# Mutating a minibinder against a GntR family regulator

The starting design was a 70-residue helical minibinder that rested its first and third helices against a GntR family transcriptional regulator from Eubacteriales, possibly just one domain of that protein. All structures and binding outcomes here were computed from modeled complexes, not measured.

Target: MIIIDKQSRVPVYEQIKNQIITFIRIGVYPAHSKLPSIRAISAETATNVNTVKKAFAELELSGVIYTVPGTGSFVSENALQSSSVTAKALRELREALAVARSVGVTESEVIELAGSVYKEDI

Starting binder: SFIRLYNELMRLAEELYEAGDDRARRRAVIRAALELIQRMFEEAERSGDPQAEKKRKFLRQMQEYFNAAQ

The predicted pose of the binder on its target:
Amino acid sequence: MIIIDKQSRVPVYEQIKNQIITFIRIGVYPAHSKLPSIRAISAETATNVNTVKKAFAELELSGVIYTVPGTGSFVSENALQSSSVTAKALRELREALAVARSVGVTESEVIELAGSVYKEDI
Amino acid sequence: SFIRLYNELMRLAEELYEAGDDRARRRAVIRAALELIQRMFEEAERSGDPQAEKKRKFLRQMQEYFNAAQ
């Protein structure tokens, strides 16, 4: 059950995100379970559909949920292990840097490599 | 109002999740949450809210969560 506090300073899309994350954490939404539809949440909360879409898009970007076209949105297997795509990527980067350091890669070599990666036109 | 109690309950759920294996903190949070849920049941009964049954179903689910976490 999602309830929006319209008097809060927290944006509505952020309230929706946070409540879905909390329900995943406490097992109300188990892994691979289907979330309520965007339309159902919009109707239940009297919230603009685009606001609910924004919340779902951000949850999908962070890896918390995934979407099956024509079917709906579902809780990711790893939803609780990564609250952000950025946080996960940074953890993996830290691990790779530790390995590189252990085999003698220097800090300046890492910086040069990072510069070249960010300059790639993909 | 029900929304204020709802927001506090969600905050306590977050606090329990973040407490990890801190037994004293976990016990305090669970006690506060179960007391709050009882107040929320009473508020749902008094409101005449057409969503009262949906609220009670939600509160039973939250009660089960906090009881299992003890």

Binder helix 1 ran from the target's N-terminal loop (M1, I3, D5) along a target helix bearing Q19, T22, F23 and R25. Helix 3 met target M1, F23, I26, V28 and E44. Each round mutated the best design so far, the baseline.

## The target helix and its flanking loops

Round 1 was E14F. Binder E14 hydrogen-bonded to target T22 and formed a salt bridge with R25. The variant was predicted to underperform the baseline badly, and no reliable pose emerged. Phenylalanine can make neither polar interaction, which probably explains the loss.

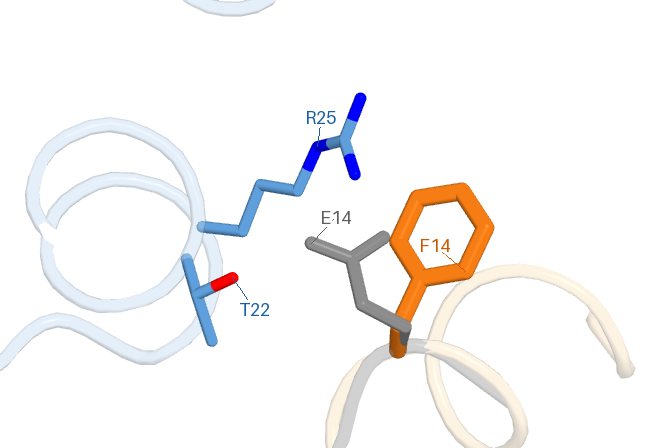
E14F overlaid on the earlier pose near target T22 and R25, with the old side chain gray, the new one orange and target residues blue. These views use one predicted model apiece and draw its polar contacts as dashes; the text counts only contacts that most of the models share.

Round 2 was A13G+Y65H. Binder A13 grazed target T22 and I26, while Y65 lay against I26. The pair was expected to improve binding and became the baseline. G13 only brushed I26, and H65 settled against target G27 and V28. The smaller ring may suit that loop, though neither mutation was tested alone.

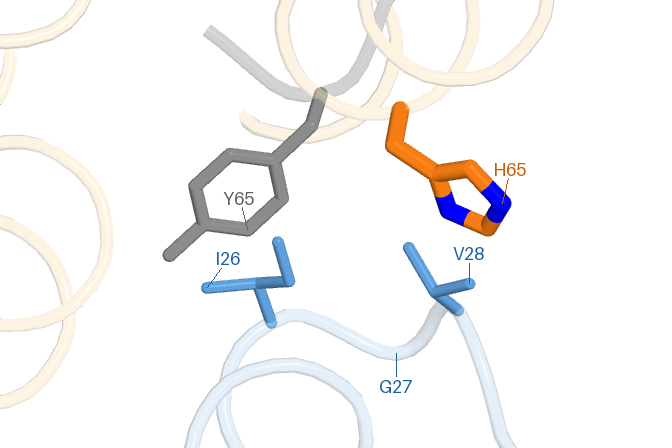
Y65H with target I26, G27 and V28.

Round 3 was Y6W+N7M. Binder Y6 touched target I3 and hydrogen-bonded to Q19 and the M1 backbone; N7 by now hardly reached D5. Predicted affinity fell sharply, with no dependable pose. Tryptophan may have been too bulky, but N7M could also have been responsible.

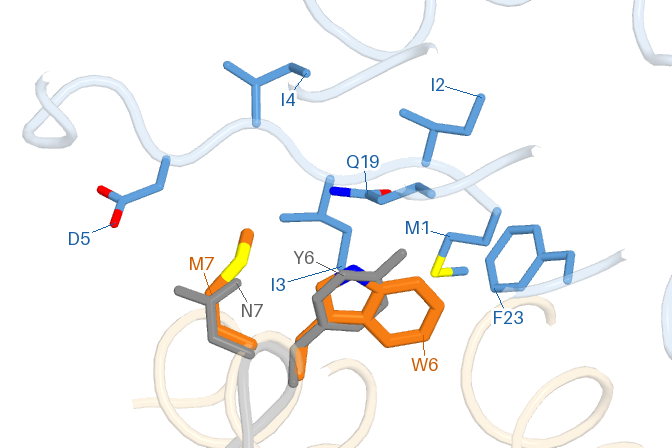
Y6W+N7M with target M1, I3, D5 and Q19.

Round 4 was E14A+Y17G. Binder E14 held target T22 and R25, and Y17 leaned on R25 and L80. According to the model, binding decreased greatly, and the complex could not be placed with confidence. Losing the carboxylate fits round 1, although glycine also removed an aromatic contact and may have loosened the helix.

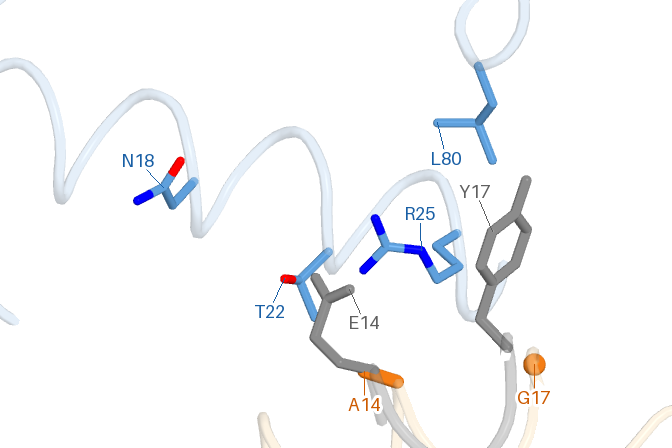
E14A+Y17G with target T22, R25 and L80.

Round 5 looked at Y6H alone, replacing the tyrosine that contacted target M1, I3 and Q19. The prediction was much stronger binding, and it became the baseline. H6 kept the M1 backbone hydrogen bond and the I3 contact but let go of Q19. Binder M10 now packed against Q19, and M62 against target F23. A compact polar ring probably let the helices seat better, outweighing the lost hydrogen bond.

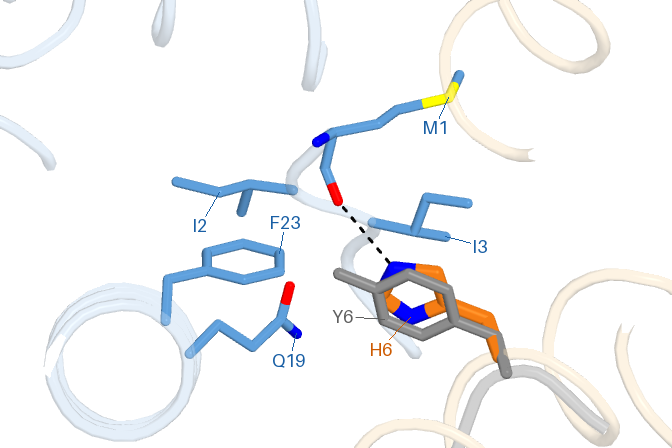
Y6H with target M1, I3 and Q19.

## Around target F23 and I26

Round 6 was L9F+F58W. Binder L9 had no consistent target contact, and F58 sat against target M1 and F23. Predicted binding strength grew, so both were carried forward. W58 kept the same partners, and F9 just reached F23. Binder Q51 gained a hydrogen bond to the target E44 backbone, while M62 left F23. Larger rings may have covered this hydrophobic patch better, but the credit cannot be divided.

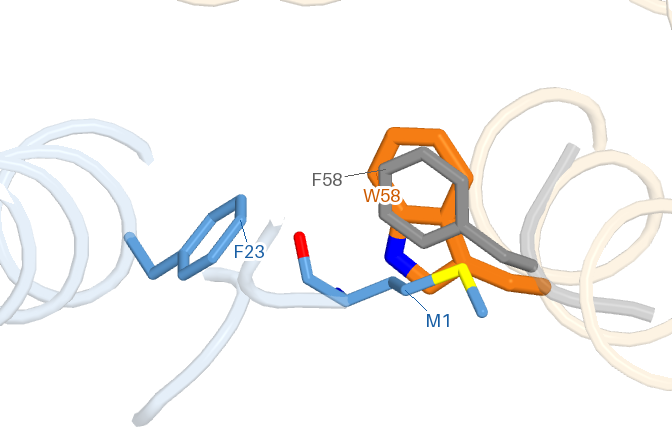
F58W with target M1 and F23.

Round 7 was L16W, at a binder leucine resting on target I26. The variant was predicted to bind less well than the baseline. W16 still touched I26, as did binder F9 and F66 now, but E14 lost its hold on target T22 and R25. The bulky ring probably shifted helix 1, trading those polar interactions for extra packing.

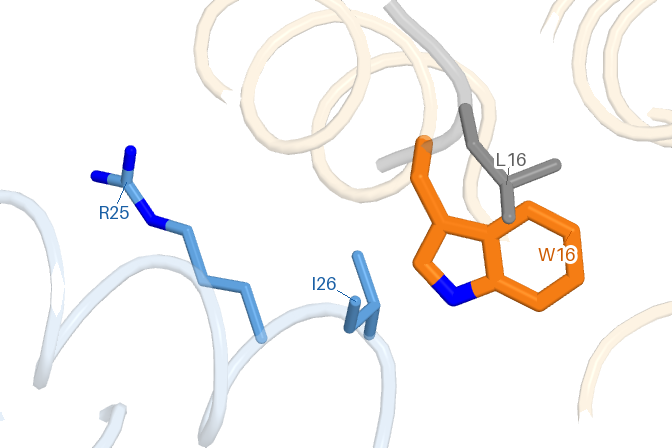
L16W with target R25 and I26.

## The backbone contacts at target M1 and I26

Round 8 was H6Y+H65Q. Binder H6 bonded to the target M1 backbone and touched I3; H65 bonded to the I26 backbone and lay against G27 and V28. The pair was expected to weaken binding. Y6 recovered its Q19 contacts, while Q65 bonded to the G27 backbone and stayed on V28. Undoing round 5 could account for the drop, leaving the effect of H65Q unknown.

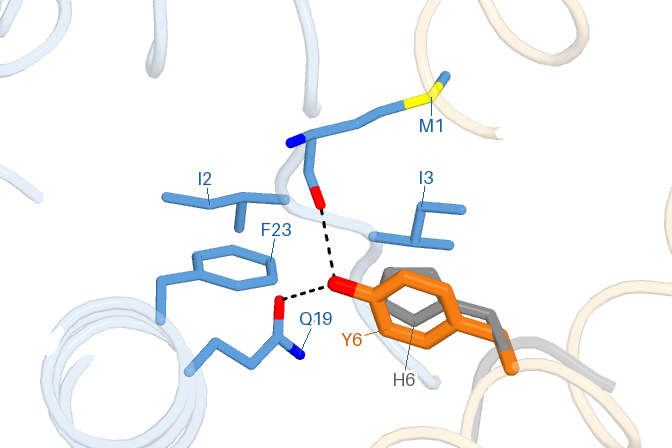
H6Y with target M1, I3 and Q19.

## Target E44 and the hydrophobic center

Round 9 was K54A. Binder K54 touched target M1 and formed a salt bridge with E44. Predicted affinity came out about level, and the baseline stayed. A54 only skimmed M1. The bridge apparently added little, as often happens when water competes for both charges.

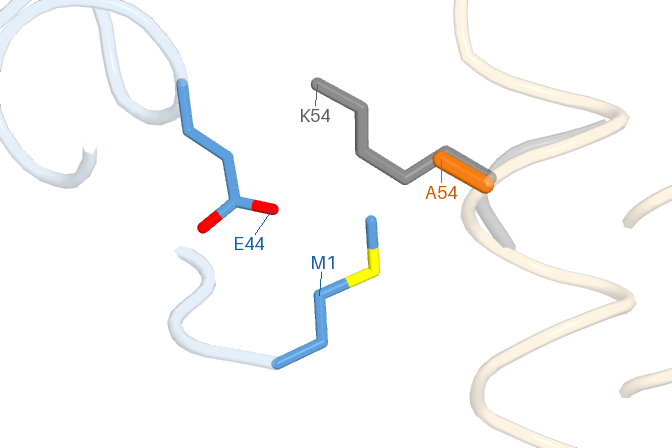
K54A with target M1 and E44.

Round 10 was M10L. Binder M10 nestled against target Q19, T22 and F23. According to the model, binding was essentially unaffected, so methionine stayed. Leucine reached the same residues, suggesting that a similarly sized hydrophobic side chain could do the job.

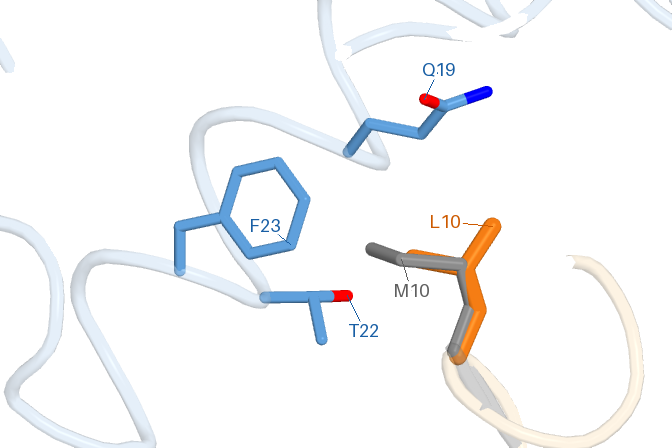
M10L with target Q19, T22 and F23.

Round 11 looked at M62Y, where the binder methionine lay on target V28. The prediction was much weaker binding. Y62 kept V28, reached F23 and hydrogen-bonded to the target M1 backbone. However, binder W58 lost F23, and Q51 lost its bond to E44. The rigid ring probably crowded W58 out of a better arrangement.

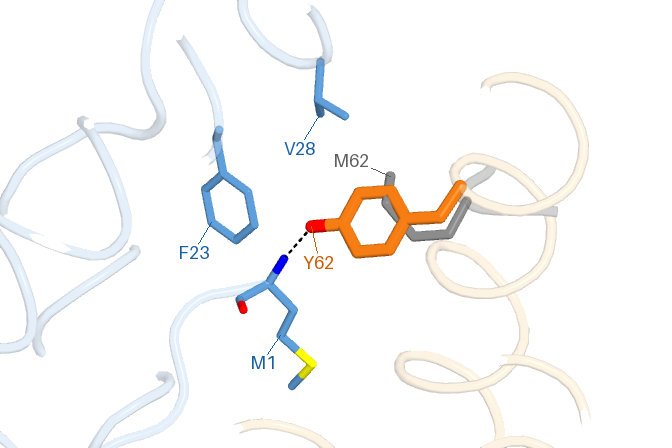
M62Y with target M1, F23 and V28.

## The target's N-terminus and the T22 face

Round 12 was I3T+K55M. Binder I3 touched target D5, and K55 touched target M1. Predicted binding strength held about steady, and neither was kept. T3 contacted target I3 and D5, while M55 stayed on M1. Both positions seemed tolerant, unless opposing effects canceled.

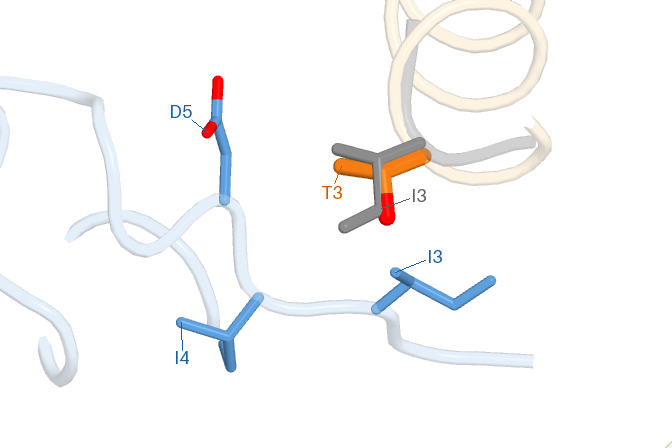
Binder I3T with target I3, I4 and D5.

Round 13 was G13V+K55V. Binder G13 lay in faint contact with target T22 and I26, and K55 rested on M1. The variant was predicted to fall far short of the baseline and gave no trustworthy pose. Valine may not fit where helix 1 passes so close to the target. It is also a mediocre helix former, though, and K55V could have contributed.

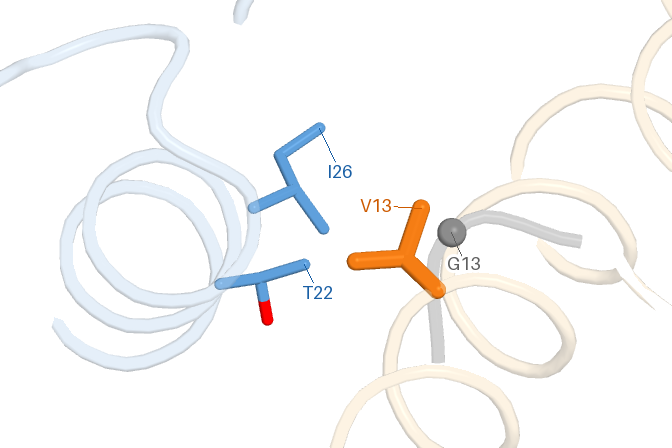
G13V with target T22 and I26.

Round 14 was M10T, again changing the binder residue against target Q19, T22 and F23. It was expected to weaken binding severely. T10 reached only T22, and binder E14 stopped packing there. New contacts from binder H6 to Q19, and from F9 and F66 to I26, did not compensate. Unlike leucine, threonine was probably too short and polar to fill the space.

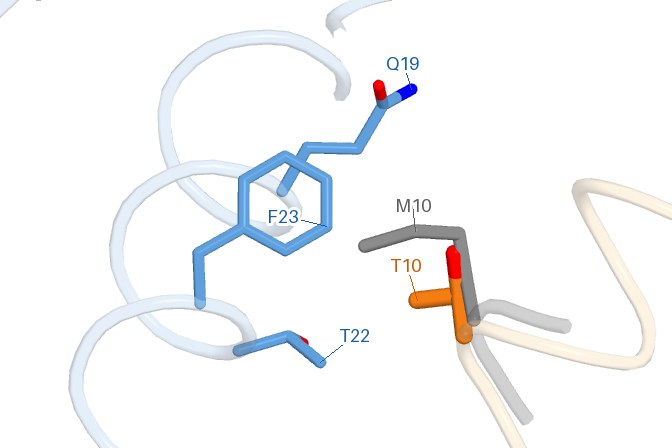
M10T with target Q19, T22 and F23.

## Charge opposite target E44

Round 15 was K54D, reversing the charge of the binder lysine that met target M1 and E44. Predicted affinity was roughly unchanged, and lysine stayed. D54 made only glancing contact with M1, consistent with a dispensable salt bridge.

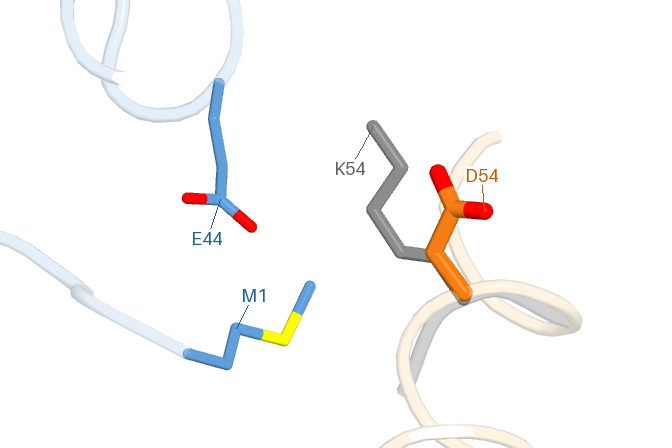
K54D with target M1 and E44.

Round 16 was K54E, replacing the same contacts to target M1 and E44. According to the model, binding again remained about the same. E54 had no lasting target contact, so it could presumably avoid repulsion by pointing into solvent.

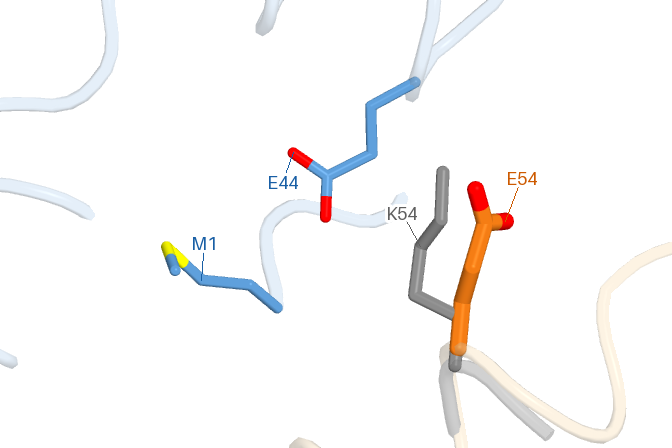
K54E with target M1 and E44.

## What this target wants

The best design overall came from round 6. It carried Y6H+L9F+A13G+F58W+Y65H and was predicted to bind far better than the start, with a confidently modeled interface.

Final binder: SFIRLHNEFMRLGEELYEAGDDRARRRAVIRAALELIQRMFEEAERSGDPQAEKKRKWLRQMQEHFNAAQ

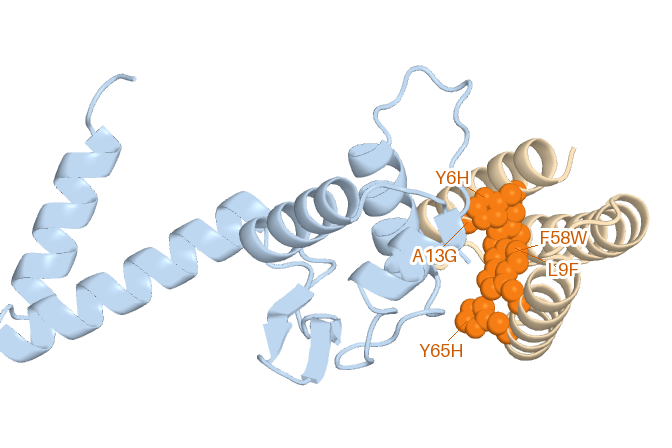
The final complex, with the target pale blue, the binder pale orange and side chains that differ from the start as orange spheres.

The predictions favored three features on binder helix 1: histidine at 6 against the target M1 backbone, methionine or leucine at 10 over target Q19, T22 and F23, and glutamate at 14 facing target T22 and R25. On helix 3, they favored flexible methionine at 62 beside target V28.

Support was less direct for changes made in pairs: aromatics at binder 9 and 58 near target F23, a tiny residue at 13, and histidine at 65 along the target's I26–V28 stretch. Binder position 54 tolerated positive, neutral and negative side chains.

The predictions argued against large rings at binder 6, 16 and 62, a short polar residue at 10, and anything that disturbed E14. Extra contacts were a poor guide when they displaced ones already in place.